# Fitting a nanobody to ribonuclease VapC

This site on ribonuclease VapC, from candidate division NC10, mixes oily and aromatic side chains with charged ones. A binder must cover the nonpolar surface while replacing the interactions that polar groups lose with water.

Target sequence: MVIADTSLWIEYFKGGNEPARAALRTLIRTEQVVLVGVVLAELLQGCRSSEDADTILSNLSGLSYLETSFSTWKRAGEFSASLRRKGVTLPLSDLIIGALAIEHGYRVYTLDTHFKHIPGLKLYTPPYSPRAHKPISQA

Starting nanobody: QVQLAESGGGLVQPGGSLRLSCSASGGSGGFFEMGWYRQAPGKQRELVASINLAYGESTNYADSVKGRFTISRDNVEKRVYLEMNNLKPEDTAVYYCNAELLVDDYWGQGTQVTVSS

Predicted starting complex, target first:
């Protein structure tokens, strides 16, 4: 299972960075993606209209969803404090995503290099696919 | 069940123009992307133009059509259009409408565009 971060989801919905979108599309359609609360909140926060929000919500409604527990919030706070002592400051949203992935043995799919600072976090590396094409729907 | 229907194809001389139209029926809204793909004989299907409908509106074009083709949409009628100007013999292909949801996508049956003197 893979947790995609908010910026990757925004690229997916906006049509940017097609290689990254193609990899995420494959993960979604093979049921390998899980949605987390902080990502959902940030996606909706970025909407400029109720129509955008409805489009985002209707598309996300079929995904597996992973709740954030008290222990996850505690771990994210501990990560923040530990990294700050080493001179590294990350957004709390990234630390929650990282904490969830570590606790469940999941990978994070992201274009953001900040995730490399989270100890024990595994990143998803998409396979190379220069000629990916959408399949033809039913005849 | 969602169905996509293309119209507006045909035969045109080089330098001419066509406007393709695609309509969606039989489904709910929620497509975050609609677009046009084409397939010429002996070639793979390729993206021509796409329009993304979330976080504002954005468009993407194949390099071969930039400046000549324009994709647009009608939110009320759930239609997408492709204005094709300065058509070239290389644009000859079957053009397919595509609409994307997160978990699946839909294709029309295609409309033939032929550019020949």
């Amino acid at each position: 299972m893979v947790i995609a971060d908010t910026s990757l989801w925004i690229e997916y919905f906006k049509g940017g960075n097609e290689p990254a979108r193609a990899a995420l599309r494959t993960l979604i359609r093979t049921e390998q993606v899980v949605l987390v609360g902080v990502v959902l909140a940030e996606l909706l926060q970025g909407c400029r209209s109720s129509e955008d929000a409805d489009t985002i919500l209707s598309n996300l409604s079929g995904l597996s969803y992973l709740e954030t527990s008290f222990s996850t919030w505690k771990r994210a706070g501990e990560f923040s404090a530990s990294l700050r002592r080493k001179g590294v400051t990350l957004p709390l949203s990234d630390l929650i995503i990282g904490a969830l992935a570590i606790e469940h043995g999941y990978r994070v799919y992201t274009l953001d290099t900040h995730f490399k600072h989270i100890p024990g976090l595994k990143l998803y590396t998409p396979p190379y696919s220069p000629r990916a094409h959408k399949p033809i729907s039913q005849a | 069940q969602v169905q996509l229907a293309e119209s507006g194809g045909g035969l045109v001389q080089p330098g001419g123009s066509l406007r393709l139209s695609c309509s969606a029926s039989g489904g709910s809204g929620g497509f975050f992307e609609m677009g046009w793909y084409r397939q010429a004989p002996g070639k793979q299907r390729e993206l021509v133009a796409s329009i993304n409908l979330a976080y504002g509106e954005s468009t993407n074009y194949a390099d071969s059509v930039k400046g000549r083709f324009t994709i647009s949409r009608d939110n009320v009628e759930k239609r997408v259009y492709l204005e094709m100007n300065n058509l070239k013999p290389e644009d000859t292909a079957v053009y397919y409408c595509n609409a994307e949801l997160l978990v699946d996508d839909y294709w029309g049956q295609g409309t033939q565009v032929t550019v020949s003197s």

All structures and effects on binding here are computed, not measured. Numbering runs sequentially along each chain, without an antibody scheme. Each round changes the binder, starting from and compared with the best design so far.

## Aromatic contacts and their charged neighbours

Round 1. Is the binder improved by p.Phe32Tyr + p.Tyr55Leu + p.Ser58Lys + p.Tyr106Phe?

Prediction: It appears not; binding worsens greatly. Binder Tyr55 lies against target Ile10, Phe13, Gly46 and Ile56, among others, and hydrogen-bonds to the target's Leu43 backbone. Leucine loses that bond and much of the packing, a plausible part of the cost.

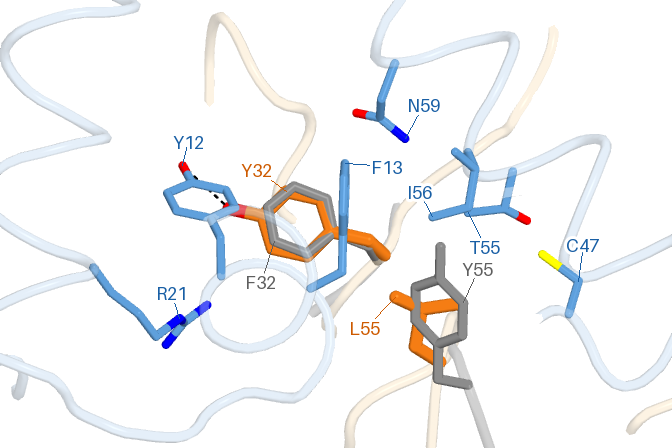
The changes p.Tyr55Leu + p.Phe32Tyr, with old side chains gray, new ones orange, and target residues, including Tyr12, Phe13 and Ile56, blue. Only one of the repeated predictions is pictured each time, with dashes for its possible hydrogen bonds; the text follows the consensus of the predictions, so the two can differ.

Round 2. Will p.Asn52Leu + p.Leu102Trp let the binder engage more strongly?

Prediction: No, far less strongly. The variant cannot be placed reliably. Leucine cannot replace binder Asn52's hydrogen bond to the target's Phe13 backbone, and tryptophan may crowd the patch around target Trp9, Phe13 and Ile28.

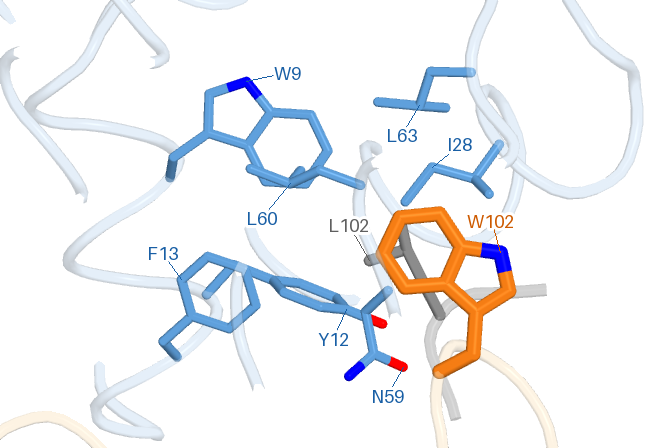
The change p.Leu102Trp near target Trp9, Phe13 and Ile28.

Round 3. How does p.Glu33Asp + p.Tyr55Gln + p.Leu102Gly fare?

Prediction: It fares far worse, with no dependable binding geometry. Glycine removes binder Leu102's hydrophobic side chain, glutamine removes Tyr55's ring, and aspartate may fall short of Glu33's salt-bridge partners, target Arg21 and Lys134.

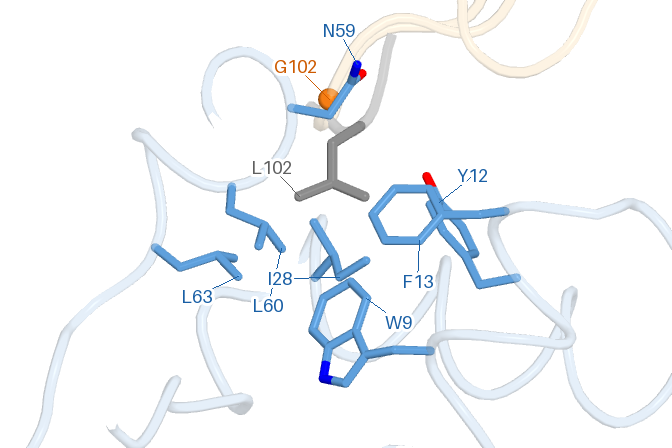
The change p.Leu102Gly near target Trp9, Ile28 and Leu63.

Round 4. Is p.Glu33Pro + p.Ala54Arg + p.Glu100Trp worse at binding?

Prediction: Yes, much worse, and its placement is uncertain. The binder's lost glutamates pair with target Arg21, Arg25, Arg29 and Lys134, so poorer charge matching may contribute.

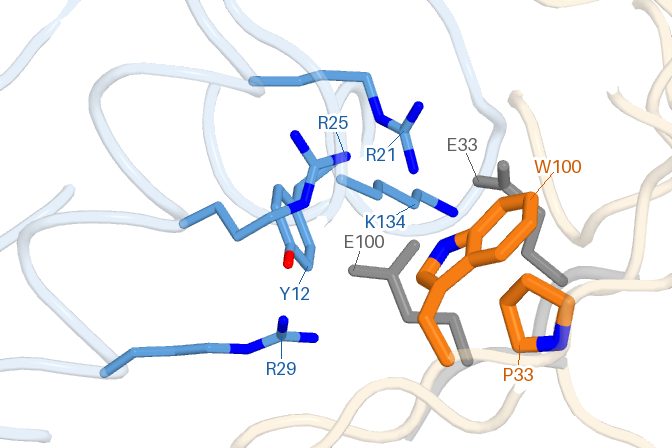
The changes p.Glu100Trp + p.Glu33Pro, overlaid on the earlier pose, near target Arg21, Arg29 and Lys134.

Round 5. Is the binder improved by p.Ala54Asp + p.Tyr55Phe + p.Gly56Phe?

Prediction: It appears not; binding worsens. Binder Phe56 takes over packing against target Ile10, Phe13 and Lys14, but Phe55 lacks the hydroxyl that bonds to target Leu43. Binder Asp54 also approaches target Asp52, where repulsion is likely.

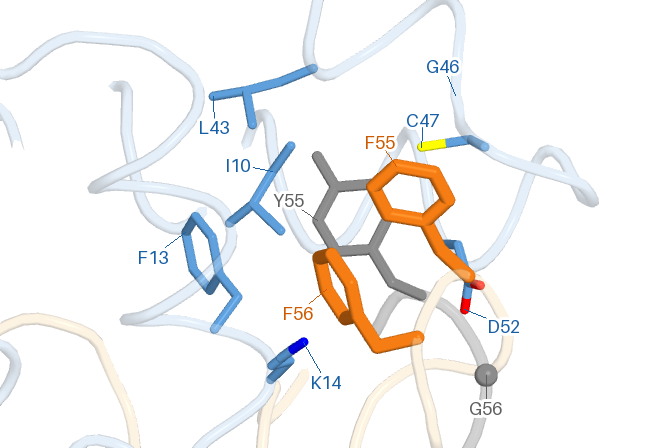
The changes p.Tyr55Phe + p.Gly56Phe near target Ile10, Phe13 and Leu43.

Round 6. Will p.Tyr55Asp + p.Ser58Lys + p.Val103Leu strengthen binding?

Prediction: No, it weakens. Binder Asp55 gains a salt bridge to target Arg48 but abandons tyrosine's hydrophobic contacts and sits near target Asp52, probably a poor trade. Binder Leu103 reaches target Gly62.

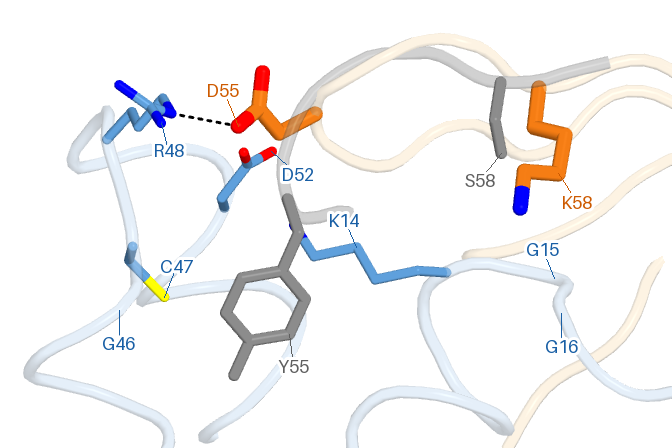
The changes p.Tyr55Asp + p.Ser58Lys near target Gly15, Arg48 and Asp52.

## CDR3 and the target's basic flank

Round 7. How does p.Asp105Gly + p.Tyr106Trp fare?

Prediction: It fares better, and both changes carry forward. The contacts do not explain why: the binder gives up Asp105's salt bridge to target Arg29, and its Trp106 makes no lasting contact. An effect on loop shape is possible.

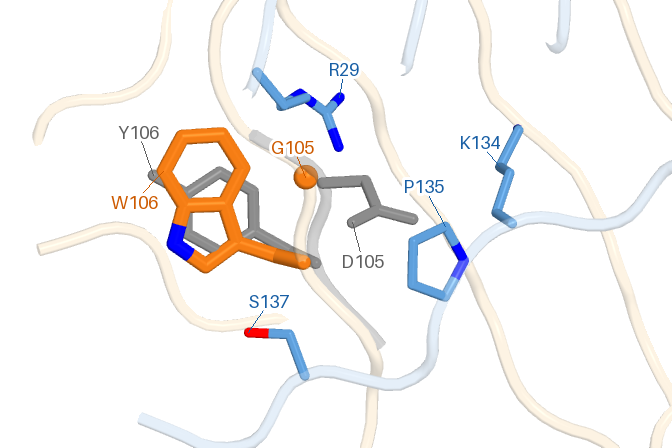
The changes p.Asp105Gly + p.Tyr106Trp with target Arg29 and Lys134.

Round 8. Is p.Glu33Asp + p.Asn52Gly + p.Leu101Gly worse at binding?

Prediction: Yes, far worse, and no trustworthy complex emerges. Losing binder Asn52's hydrogen bond, shortening Glu33 and loosening the loops with glycines could each contribute.

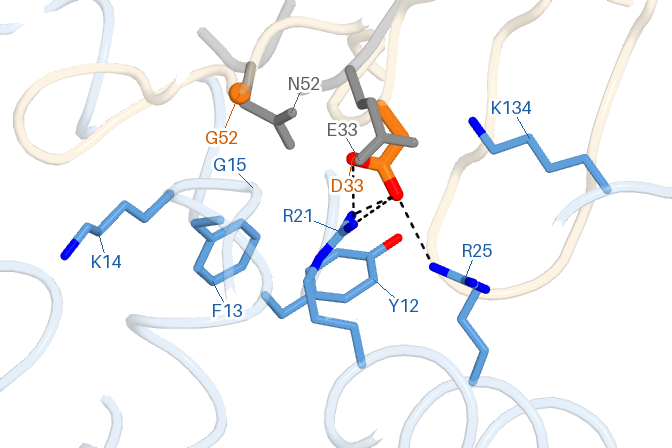
The changes p.Asn52Gly + p.Glu33Asp near target Phe13, Arg21 and Lys134.

Round 9. Is the binder improved by p.Phe32Tyr + p.Leu102Trp?

Prediction: It appears not; binding worsens sharply. Binder Tyr32 adds a hydrogen bond to target Tyr12, but binder Trp102 loses leucine's packing against target Trp9, Tyr12 and Phe13. The indole may be too bulky to sit there.

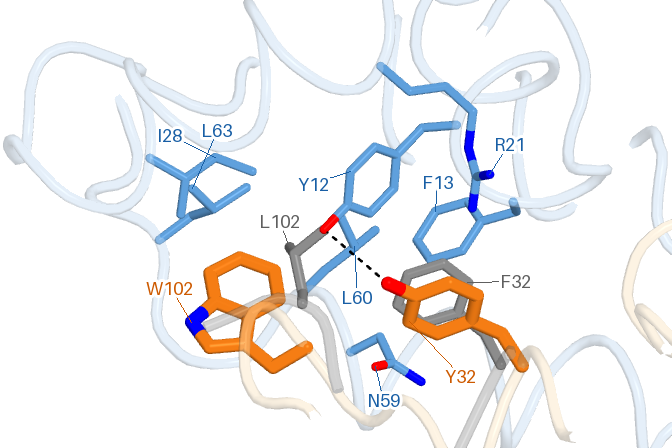
The changes p.Leu102Trp + p.Phe32Tyr near target Tyr12, Phe13 and Asn59.

Round 10. Will p.Asn98Asp + p.Gly105Trp let the binder engage more strongly?

Prediction: No, less strongly. Binder Asp98 forms a salt bridge with target Lys134, and binder Trp105 rests against target Arg25, Arg29, Lys134 and Pro135. However, salt bridges to target Arg21 and Arg29 disappear, perhaps outweighing the gains.

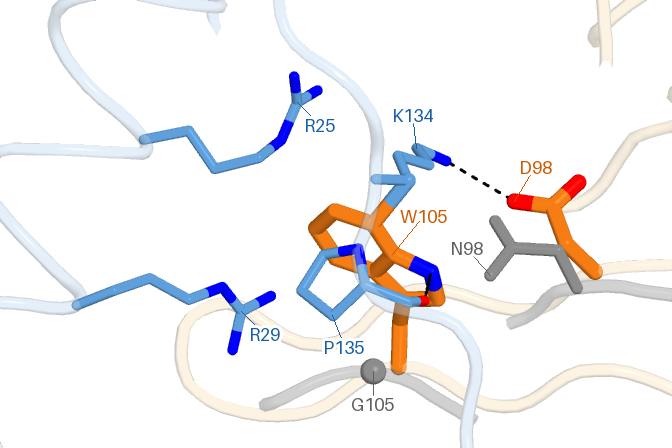
The changes p.Gly105Trp + p.Asn98Asp near target Arg29, Lys134 and Pro135.

## CDR2 and the surrounding helices

Round 11. How does p.Ala54Leu + p.Ser58Asn fare?

Prediction: It fares about equally and is not kept. Binder Leu54 adds packing against target Phe13, Asp52, Thr55 and Ile56, while binder Tyr55 loses contact with target Lys14 and Cys47. These effects may cancel. Binder Asn58 preserves serine's bond to the target's Lys14 backbone.

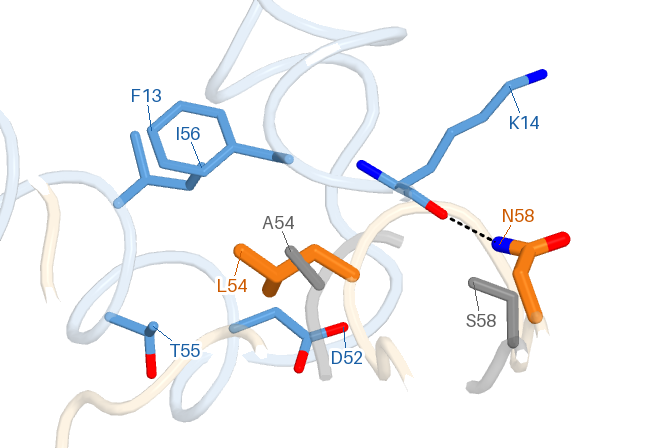
The changes p.Ala54Leu + p.Ser58Asn near target Phe13, Lys14 and Ile56.

Round 12. Is p.Tyr55Thr + p.Val103Ser worse at binding?

Prediction: Yes, much worse, with no reliable placement. Binder Val103 only grazes the target, so suspicion falls mainly on threonine, probably too short to reach tyrosine's partners.

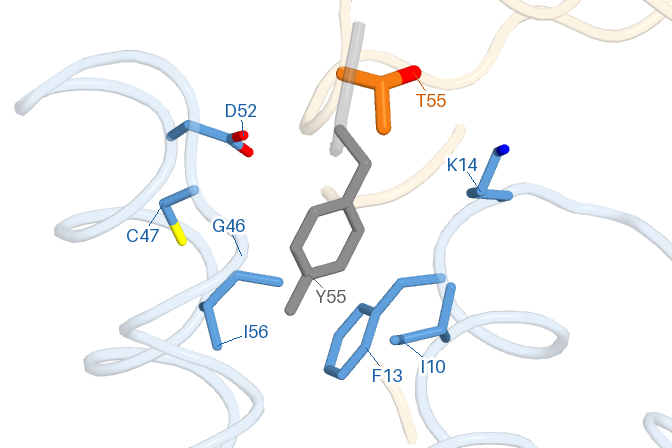
The change p.Tyr55Thr, overlaid on the earlier pose, near target Ile10, Phe13 and Ile56.

Round 13. Is the binder improved by p.Gly56Lys + p.Asn98Ser + p.Val103Ala + p.Gly105Ser?

Prediction: It appears not; binding worsens greatly. Binder Ser98 loses asparagine's hydrogen bond to target Lys134, and binder Glu100 loses its salt bridge to target Arg29. Placing binder Lys56 against target Arg48 may add repulsion.

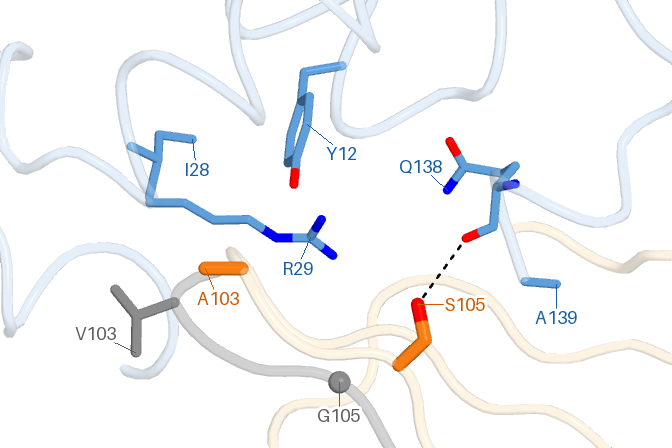
The changes p.Gly105Ser + p.Val103Ala near target Ile28, Arg29 and Gln138.

## The binding loops around target Asn59 and Phe13

Round 14. Will p.Ser28Asn + p.Gly30His + p.Ser58Asn + p.Val103Leu let the binder engage more strongly?

Prediction: Yes, more strongly, and all four carry forward. Binder His30 keeps glycine's backbone bond to target Asn59 and adds packing against target Asp54 and Ser58. Binder Leu103 reaches target Gly62. Wider coverage may help, though no single change can take the credit.

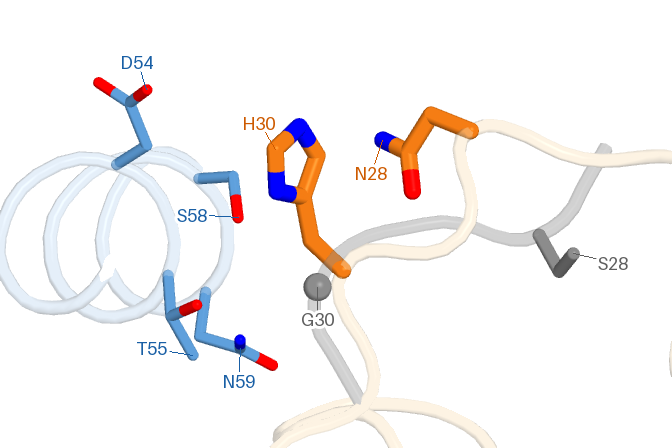
The changes p.Gly30His + p.Ser28Asn near target Asp54, Ser58 and Asn59.

Round 15. How does p.Glu33Gly + p.Tyr55Gly + p.Asn58Ser fare?

Prediction: It fares far worse. The glycines remove binder Glu33's salt bridges and Tyr55's packing and hydroxyl bond. Binder Ser58 regains a bond to the target's Lys14 backbone, apparently too little compensation.

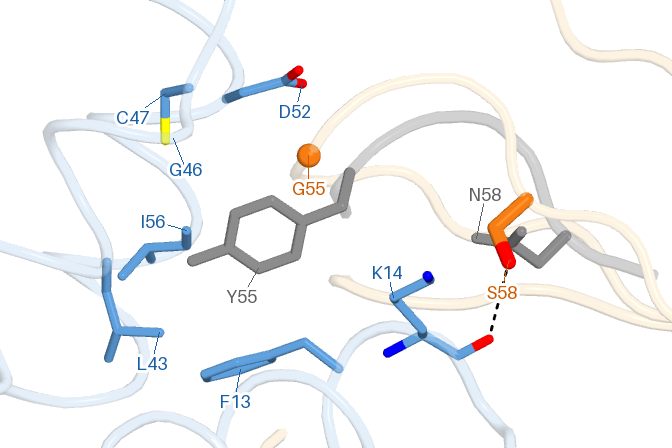
The changes p.Tyr55Gly + p.Asn58Ser near target Phe13, Lys14 and Leu43.

Round 16. Is p.Tyr55Asp + p.Leu102Phe + p.Asp104Asn + p.Gly105Ala worse at binding?

Prediction: Yes, far worse, and its geometry is unresolved. Binder positions 104 and 105 have little target contact beforehand, so charge at 55 and bulk at 102 are likelier causes.

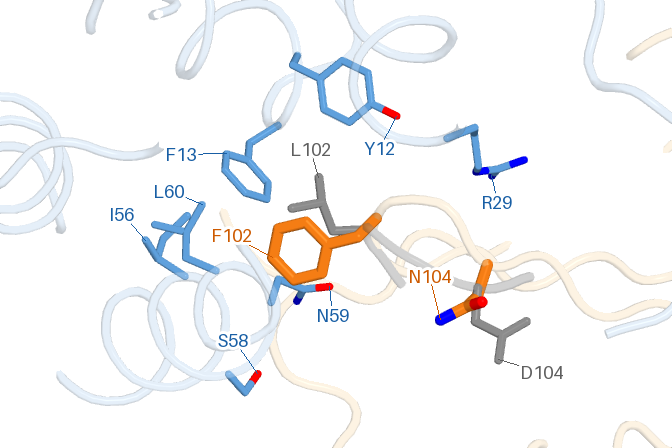
The changes p.Leu102Phe + p.Asp104Asn, overlaid on the earlier pose, near target Tyr12, Phe13 and Asn59.

Round 17. Is the binder improved by p.Ala54Leu + p.Leu101Gln + p.Leu102Val?

Prediction: It appears so, and all three are kept. Binder Val102 covers less than leucine but still meets target Trp9, Phe13, Ile28 and Asn59. Binder Gln101 settles against target Asn59, and binder Leu54 against target Phe13, Asp52, Thr55 and Ile56. Leu54 also appears in the neutral round 11, so the gain may depend on its companions or the newer background.

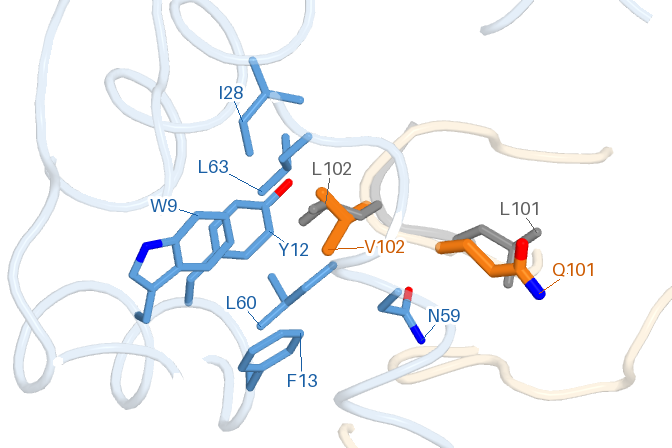
The changes p.Leu102Val + p.Leu101Gln near target Trp9, Phe13, Ile28 and Asn59.

## The whole interface

The best design overall comes from round 17 and is predicted to bind far better than the start. It carries p.Ser28Asn + p.Gly30His + p.Ala54Leu + p.Ser58Asn + p.Leu101Gln + p.Leu102Val + p.Val103Leu + p.Asp105Gly + p.Tyr106Trp.

Final sequence: QVQLAESGGGLVQPGGSLRLSCSASGGNGHFFEMGWYRQAPGKQRELVASINLLYGENTNYADSVKGRFTISRDNVEKRVYLEMNNLKPEDTAVYYCNAEQVLDGWWGQGTQVTVSS

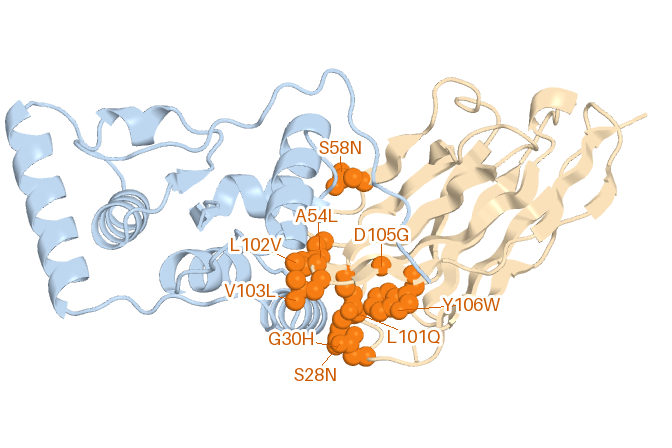
The final complex, with the target pale blue, the binder pale orange and side chains that differ from the start as orange spheres.

What does this target want from a binder?

The predictions favor two hydrophobic anchors around target Phe13. One is binder Tyr55, whose ring packs while its hydroxyl bonds to the target backbone. The other is a compact aliphatic residue, valine or leucine, at binder position 102.

They also favor keeping the binder's polar partners: Glu33 for target Arg21, Asn98 and Glu100 for target Lys134, and Asn52 for the target's Phe13 backbone. Binder His30, Phe32, Leu54, Gln101 and Leu103 extend the packing, while framework Tyr37, Arg45 and Trp107 meet the target's C-terminal tail.

The predictions disfavor variants that replace binder Tyr55, put glycine or an aromatic ring at 102, shorten Glu33, or bring like charges together near target Asp52 or Arg48. Every round combines changes, so these preferences remain inferences.